The starting design is an antibody Fv that sits mainly against the helices of an HPt domain-containing protein from Acidobacteriota, using loops from both VH and VL.

Target: MAGLLPVLDPRPLQDLLDMGAEPGLVQELIGLLKEDVPPRILTLEKALGAADEGLSVQEAHQLKGATANLGLQRFADLAGRIEEGAREGRWEEARELVEALPAAYSEALAALLAAFPES

Starting design: VH: EVQLVQSGAEVKKPGASVKVSCKASGYTFTNYFMHWVRQAPGQGLEWIGGIFLRRVQGYYRRKFQGRVTMTADTSTSTVYMELSSLRSEDTAVYYCARGLDFSQGFKRKVDYWGQGTLVTVSS VL: DVQVTQSPSSLSASVGDRVTITCRSSQSISPDDDYYTFSWYLHKPGKAPQLLIYDDSFRASGVPDRFSGSGSGTDFTLTISSLQPEDFATYYCLQIILLLPTFGQGTKVEIK

Predicted starting complex, target first:
């Protein structure tokens, strides 16, 4: 099942806790994600609609990086495929993929909060 | 121009504490993590820990837990690392280094380093 | 804890030689390219470490193109295509998983 990635690999964030980080740091990182991802999805949707390669690649790349850093493998894979499509001029494919990002984000956030609940 | 300027060399006795400072300039201080790394004589680079500057929250390599504290003064863009209960094997050059940028996709570069601070622990 | 091992621990080479340094992670790396990254640093005594390569293969600003990085899975490689006199130094790889940087033990490159 090489193509089916987990929604969340919890080990990077769990390793921070195991190193002595307060649980509040994990919640801070989740909070930063919540501030960053939804506005970028909107910007990316507009950029793909306008076939703006530079902005589309940039925004997809940043979405991929932010979510991969937190172990969100499934969302990051989707963002990476959008980035590649934009870079190669496959606009209709990229536009179809970006329509799935809001749901992928909701799934990712639910997994994060289940794995690292607020106290 | 990004710069990290560290405090000067320190000579300490075993059992004492040392506090090394790292003053940052040329960028938005609170958007980053700051790492601390050391190199003992004849040894490689060793990560000690890092600090999230937005909430001033440190996290440390398990080896150093209980002996290290990282703090910051955001009004002066300065990070501090305090290492207590010093031993001779803590003799090293200590570096601060700028890490993860949360404002731009959580970029994972460790790109700018301070000049290093020699801490010598001897009886 | 993740371990990162460099090979060789030291080497001697002549100006103009091709030099290859390998870095291996004890953690099996996921095929997802954004979980784990490798960086390479040059370190000379009395100086701060200098970033050469980040995100596996990208040269940092101002780094000559004789330096290149590559690799996949658990194995990553720094190549110096034609060694120059200023290239003698200790080289470190760094694996970064989110906020967890792990350095290799270093490779000392000596110029004959």
């Amino acid at each position: 099942m090489a193509g089916l990635l987990p929604v969340l690999d919890p080990r990077p964030l769990q390793d921070l806790l195991d190193m002595g980080a307060e649980p509040g740091l994990v919640q801070e990182l989740i909070g930063l994600l919540k501030e960053d991802v939804p506005p970028r999805i909107l910007t990316l949707e507009k950029a793909l609609g306008a076939a703006d390669e530079g902005l589309s690649v940039q925004e997809a790349h940043q979405l991929k990086g932010a979510t991969a850093n937190l172990g969100l493998q499934r969302f990051a894979d989707l963002a990476g495929r959008i980035e590649e499509g934009a870079r190669e001029g496959r606009w209709e494919e990229a536009r179809e993929l970006v329509e799935a990002l809001p749901a992928a984000y909701s799934e990712a956030l639910a997994a994060l909060l289940a794995a690292f609940p607020e106290s | 121009e990004v710069q990290l300027v560290q405090s000067g060399a320190e000579v300490k006795k075993p059992g004492a504490s040392v506090k090394v400072s790292c003053k940052a300039s040329g960028y938005t201080f609170t958007n980053y993590f700051m790492h601390w790394v050391r190199q003992a004589p004849g040894q490689g680079l060793e990560w000690i820990g890092g600090i999230f500057l937005r909430r001033v929250q440190g996290y440390y390599r398990r080896k150093f837990q209980g002996r290290v504290t990282m703090t910051a003064d955001t009004s002066t863009s300065t990070v501090y690392m305090e290492l207590s209960s010093l031993r001779s094997e803590d003799t090293a050059v200590y570096y601060c280094a700028r890490g993860l940028d949360f404002s731009q996709g959580f970029k994972r570069k460790v790109d700018y380093w301070g000049q290093g601070t020699l801490v010598t622990v001897s009886s | 804890d993740v371990q990162v091992t460099q090979s060789p621990s030291s080497l001697s080479a002549s100006v103009g030689d091709r030099v290859t340094i390998t870095c291996r992670s004890s953690q099996s790396i996921s095929p997802d390219d954004d979980y784990y990254t490798f960086s390479w640093y040059l370190h000379k005594p009395g100086k701060a470490p200098q970033l050469l390569i980040y995100d596996d293969s990208f040269r940092a600003s101002g780094v000559p193109d004789r330096f290149s990085g590559s690799g996949s899975g658990t194995d990553f490689t720094l190549t110096i295509s034609s060694l120059q006199p200023e290239d003698f130094a200790t080289y470190y790889c760094l694996q970064i998983i989110l906020l967890l940087p792990t350095f290799g033990q270093g490779t000392k490159v000596e110029i004959k």

All structures and effects here are computed: a model's assessment of each predicted interface decides the outcome, and nothing is assayed. Numbering is sequential along each chain. Binder residues are marked VH or VL, and unmarked residues belong to the target.

VH F52, VH Y59 and VH F102 cover a nonpolar patch that includes L16, L25, L29 and L32, while VH R54 and VH R55 form salt bridges with E28. VH R108 and the backbone of VH F106 hydrogen-bond to N69, and VL L98 packs alongside. In CDR-L1, VL D34 pairs with K64 and VL Y35 hydrogen-bonds to Q73.

Design 1 combines VL D34N and VL L99K and ranks worse than the start, which remains the working design. The neutral asparagine loses the salt bridge to K64, and the lysine puts a charged side chain against L16, where leucine sat. Either change could account for the result.

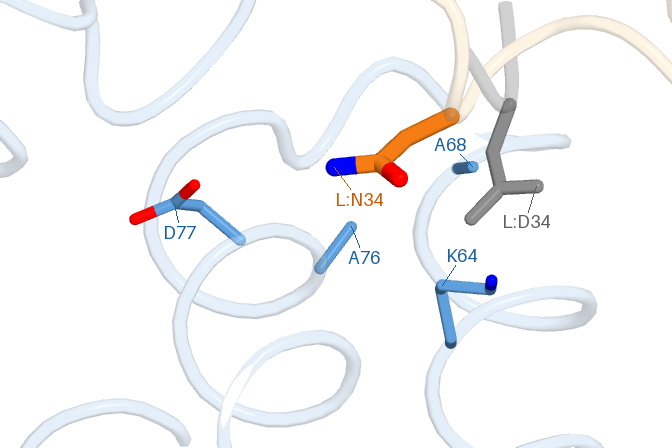
VL D34N near target K64, A68, A76 and D77, with the old side chain gray, the new one orange and target residues blue. In every panel, a dashed line is a polar contact in that particular model; a bond that most other predictions lack is treated as absent in the text.

Design 2, with VH Y59R, VL D32L and VL L98F, is predicted to bind worse and is set aside. The arginine trades contacts with L16, A21 and L25 for M19, and the new leucine reaches Q73. The phenylalanine gains L29 but leaves P12, L13 and L16. Poorer packing around L16 is a plausible cause.

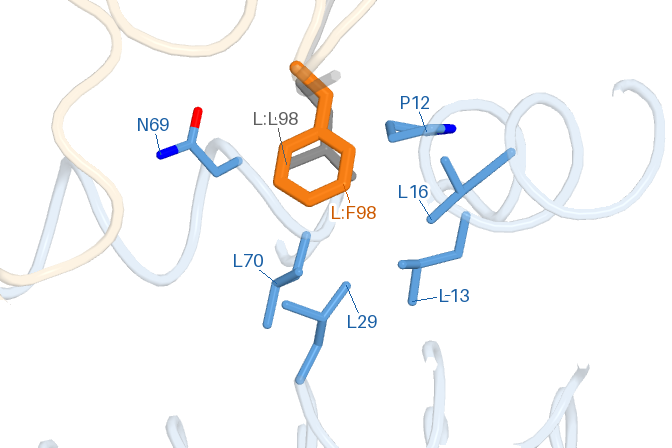
VL L98F among target P12, L13, L16, L29, N69 and L70.

In design 3, VL Y35S and VL I97Y make the modelled interaction stronger, and both enter the working design. The serine gives up packing on D9, G71 and Q73 and the hydrogen bond to Q73, only grazing A68. VL Y97 rests on P12, as the isoleucine did. These contacts do not explain the gain.

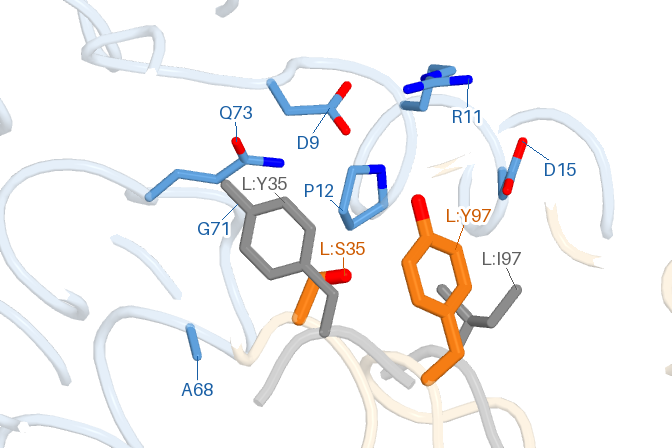
VL Y35S and VL I97Y with target D9, P12, D15, A68 and Q73.

Design 4 adds VL D34Y and ranks about the same. The aspartate now packs against K64 without a salt bridge, and tyrosine extends that packing to A76 and D77. The wider contact brings no evident benefit, and the mutation is not kept.

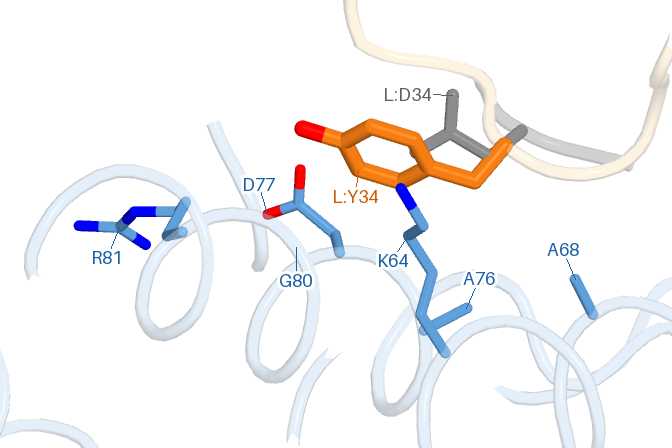
VL D34Y beside target K64, A76 and D77.

Design 5 introduces VH F33T, VL D32Y and VL D34H, and the predicted effect is positive. The threonine lets go of L29, which VH F52 picks up. VL Y32 reaches L5, where the aspartate had no stable partner, and VL H34 touches A76 as well as K64. All three are carried forward, though their contributions cannot be separated.

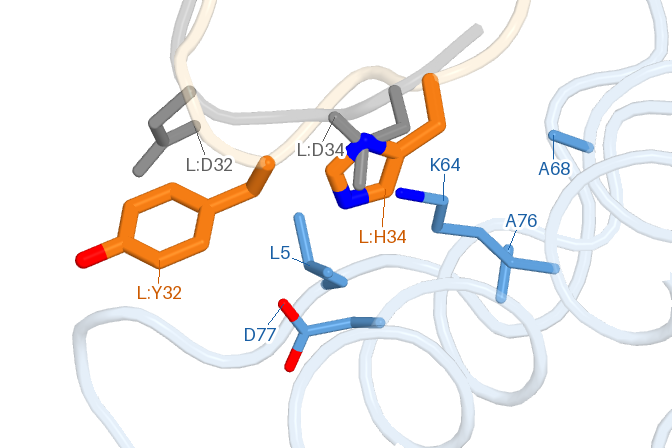
VL D34H and VL D32Y with target L5, K64 and A76.

Design 6 carries VH R55Q, VH Q57V and VH R108M, which together are predicted to weaken binding. The glutamine only brushes G24, L25 and E28, where arginine packed. Valine cannot reproduce the hydrogen bonds from VH Q57 to the backbone of G20 and E22, and methionine loses N69 altogether. The polar contacts may matter more than the nonpolar packing gained elsewhere. The working design is unchanged.

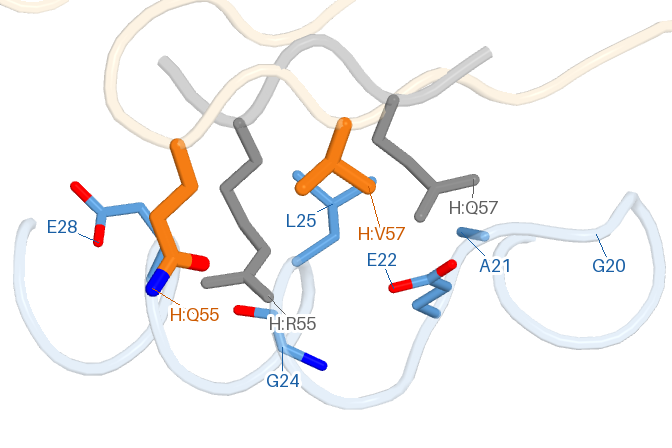
VH Q57V and VH R55Q near target G20, E22, G24, L25 and E28.

In design 7, VH F102V, VH F106L and VL H34Y leave predicted binding essentially level and are not retained. Both smaller VH side chains lose L29 but keep L32. VH L106 also exchanges L33 and A66 for L70 while preserving the backbone hydrogen bond to N69, and the tyrosine adds D77. Leucine seems an adequate substitute in this combination.

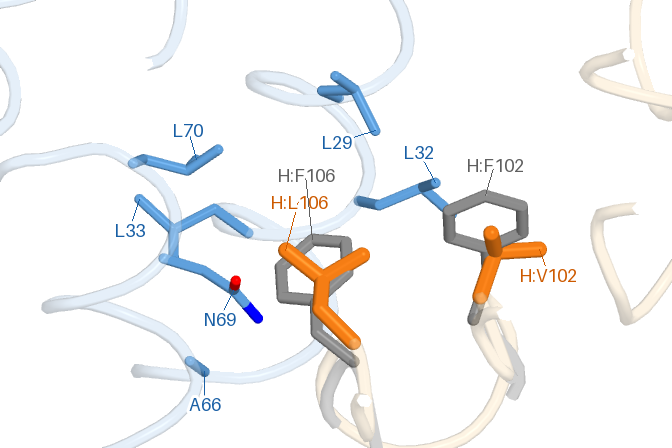
VH F106L and VH F102V against target L29, L32, L33, A66, N69 and L70.

Design 8 contains VH F102V alone, and its predicted effect is neutral. Valine again keeps L32 and loses L29, while VH F106 gains L70. The ring at VH 102 appears dispensable, although it stays in the working design.

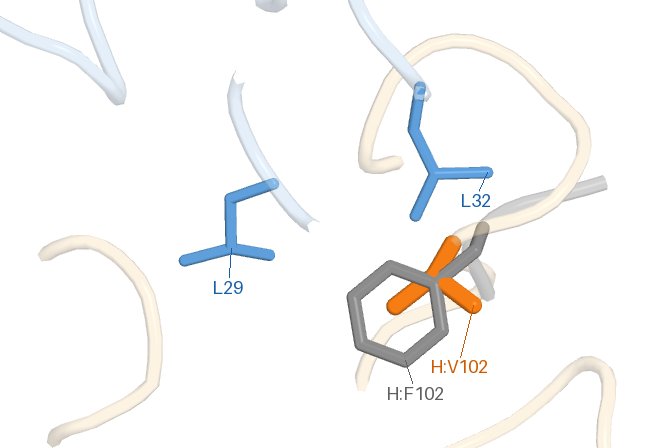
VH F102V beside target L29 and L32.

Design 9, the single mutation VH Y59Q, is predicted to bind better and becomes the working design. Glutamine lies against L16 and A21, whereas tyrosine lay against L16 and M19. Farther away, VL D33 gains a salt bridge to R11 and VL D55 meets H61, while some VH contacts lapse, including that of VH W47 with M19. The slimmer side chain may let the Fv settle differently.

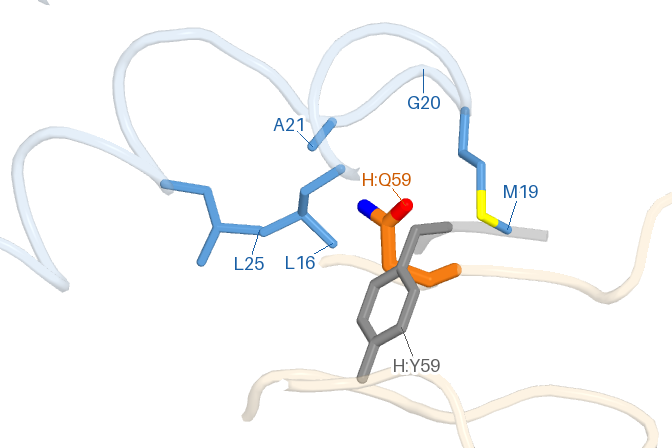
VH Y59Q near target L16, M19 and A21.

With VH R55Y, VH Q59Y and VL F58Y in design 10, the modelled interaction gets weaker, and none is kept. VH Y55 loses the salt bridge to E22 and the packing on E28, and VH Y59 loses A21. The links from VL D33 to R11 and from VL Y97 to D15 also disappear. New hydrogen bonds from VL Y58 to H61, E83 and R87 do not compensate. Reversing the previous mutation probably contributes.

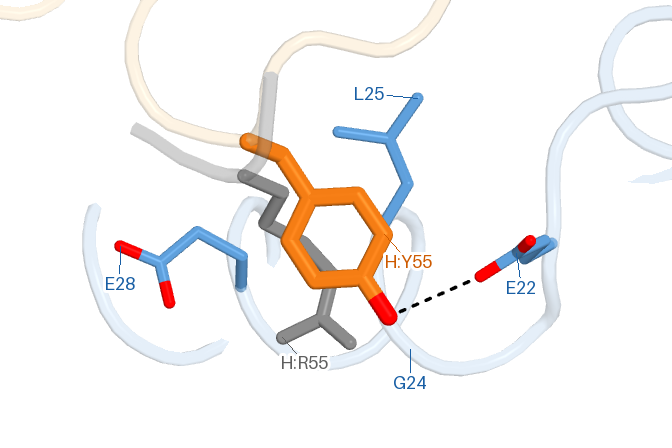
VH R55Y with target E22, G24, L25 and E28.

Design 11 makes only VL Y97L and ranks far worse. Leucine still touches P12 but loses both the packing and the hydrogen bond that tyrosine makes with D15. The size of the effect suggests that this site needs a long side chain able to donate a hydrogen bond to the aspartate. Tyrosine stays.

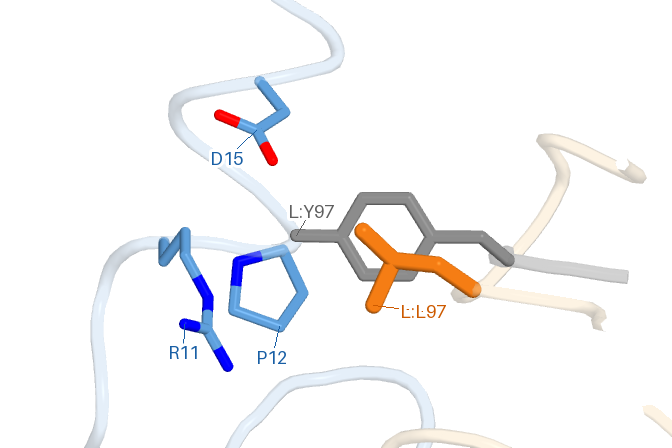
VL Y97L beside target R11, P12 and D15.

For design 12, VH F52Y, predicted binding is about unchanged. The ring remains on L25 and E28, and its hydroxyl adds a hydrogen bond to E28. That bond may merely repay the cost of displacing water, and the working design keeps phenylalanine.

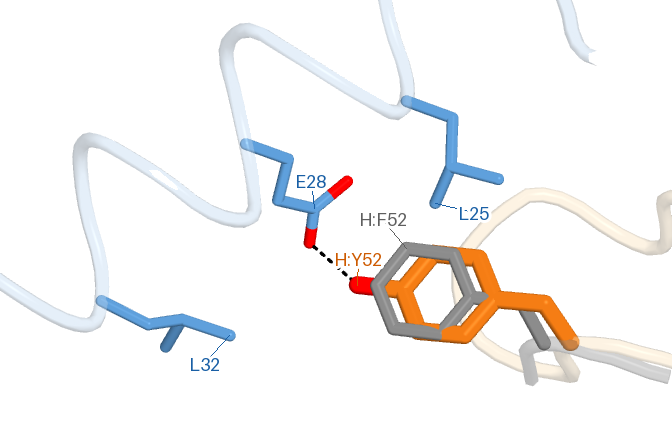
VH F52Y with target L25, E28 and L32.

Design 13 changes the same position with VH F52P, and the predicted effect is negative. Proline retains L25 but loses E28, while VH Q57 leaves L25 and VH Q59 leaves L16. Although VH Q57 gains hydrogen bonds to the target backbone, removing the aromatic ring and constraining the loop probably disturbs CDR-H2 packing. The mutation is dropped.

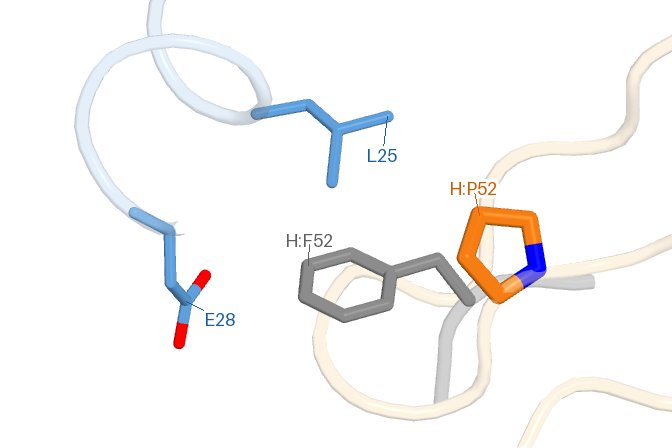
VH F52P with target L25 and E28.

Design 14 introduces VL P101L, which is predicted to strengthen binding and joins the working design. Neither proline nor leucine holds a lasting contact with the target. Elsewhere, VH F52 gains L32 and VH Q59 hydrogen-bonds to the backbone of L16 and M19, while VL D55 stops packing against H61. The effect is presumably indirect, perhaps through the shape of CDR-L3 or its fit against VH.

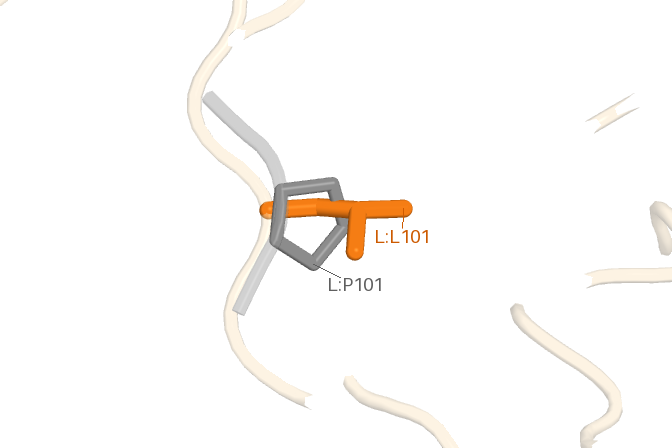
VL P101L, with no target residue close enough to be drawn.

Design 15 combines VH F52K, VH F106I and VL L99M and ranks worse. Lysine forms a salt bridge with E28 but leaves L29 and L32. Isoleucine keeps only the backbone hydrogen bond to N69, and methionine just grazes L16, where leucine covered L16 and L25. VH R55 also loses its salt bridge to E22. The broad loss of nonpolar packing is the likely cause, and none of the mutations is kept.

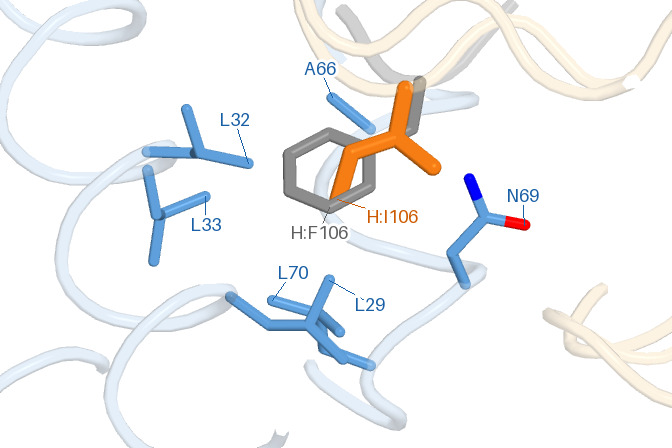
VH F106I among target L29, L32, L33, A66, N69 and L70.

In design 16, VL F58L makes little difference to the modelled interaction and is not adopted. Leucine scarcely reaches H61, against which phenylalanine packs, so that contact seems to contribute little.

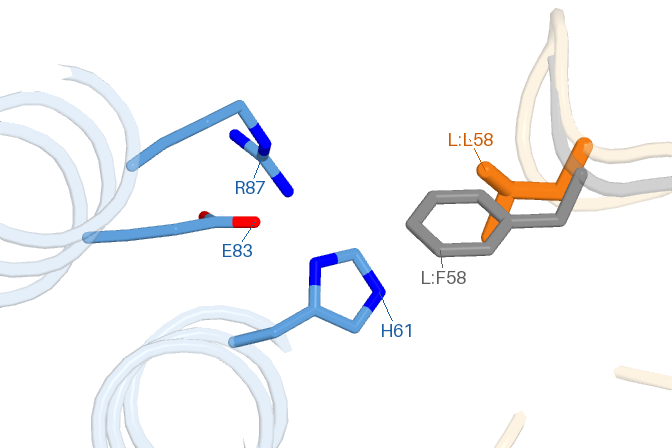
VL F58L near target H61, E83 and R87.

Design 17, VH Q57S, ranks on a par with the working design, which stands. Serine only skims E22 and L25, where glutamine packed, and VH Q59 loses its hydrogen bond to the L16 backbone. A long side chain appears unnecessary at VH 57.

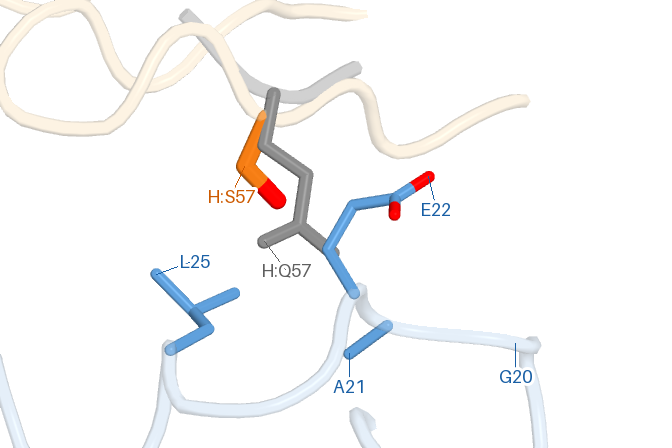
VH Q57S near target G20, A21, E22 and L25.

The best design overall is design 14, which ranks far better than the start and has a confidently predicted interface. It carries VH F33T and VH Y59Q, together with VL D32Y, VL D34H, VL Y35S, VL I97Y and VL P101L.

Final design: VH: EVQLVQSGAEVKKPGASVKVSCKASGYTFTNYTMHWVRQAPGQGLEWIGGIFLRRVQGQYRRKFQGRVTMTADTSTSTVYMELSSLRSEDTAVYYCARGLDFSQGFKRKVDYWGQGTLVTVSS VL: DVQVTQSPSSLSASVGDRVTITCRSSQSISPYDHSYTFSWYLHKPGKAPQLLIYDDSFRASGVPDRFSGSGSGTDFTLTISSLQPEDFATYYCLQIYLLLLTFGQGTKVEIK

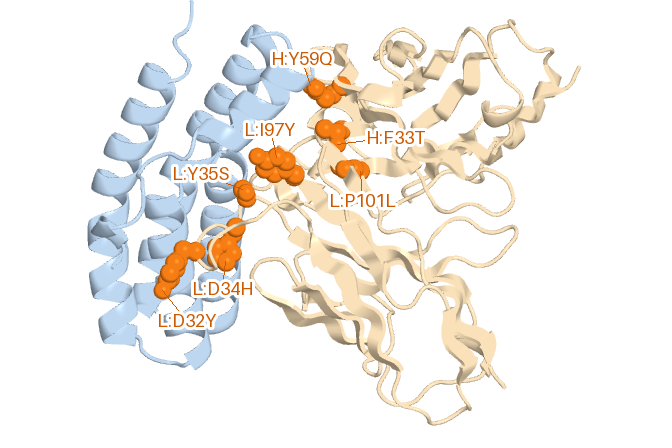
The whole final complex, with the target pale blue, the binder pale orange and side chains that differ from the start as orange spheres.

Against this target, the predictions favor a binder that covers the nonpolar surface of L16, L25, L29, L32 and L70 and satisfies the polar groups around it. The cover comes from an aromatic ring at VH 52, phenylalanine or possibly leucine at VH 106, and leucines at VL 98 and VL 99. Single mutations most clearly support tyrosine at VL 97, hydrogen-bonded to D15, and also favor glutamine over tyrosine at VH 59 and leucine over proline at VL 101. Arginines at VH 54, VH 55 and VH 108 engage E28, E22 and N69, respectively, though none is tested alone. VH 57, VH 102, VL 34 and VL 58 each tolerate some change.

The predictions disfavor leucine at VL 97, proline at VH 52, and combinations that put charged side chains on the nonpolar surface or remove the arginine contacts. An added hydrogen bond or wider packing at the edge does not by itself improve predicted binding.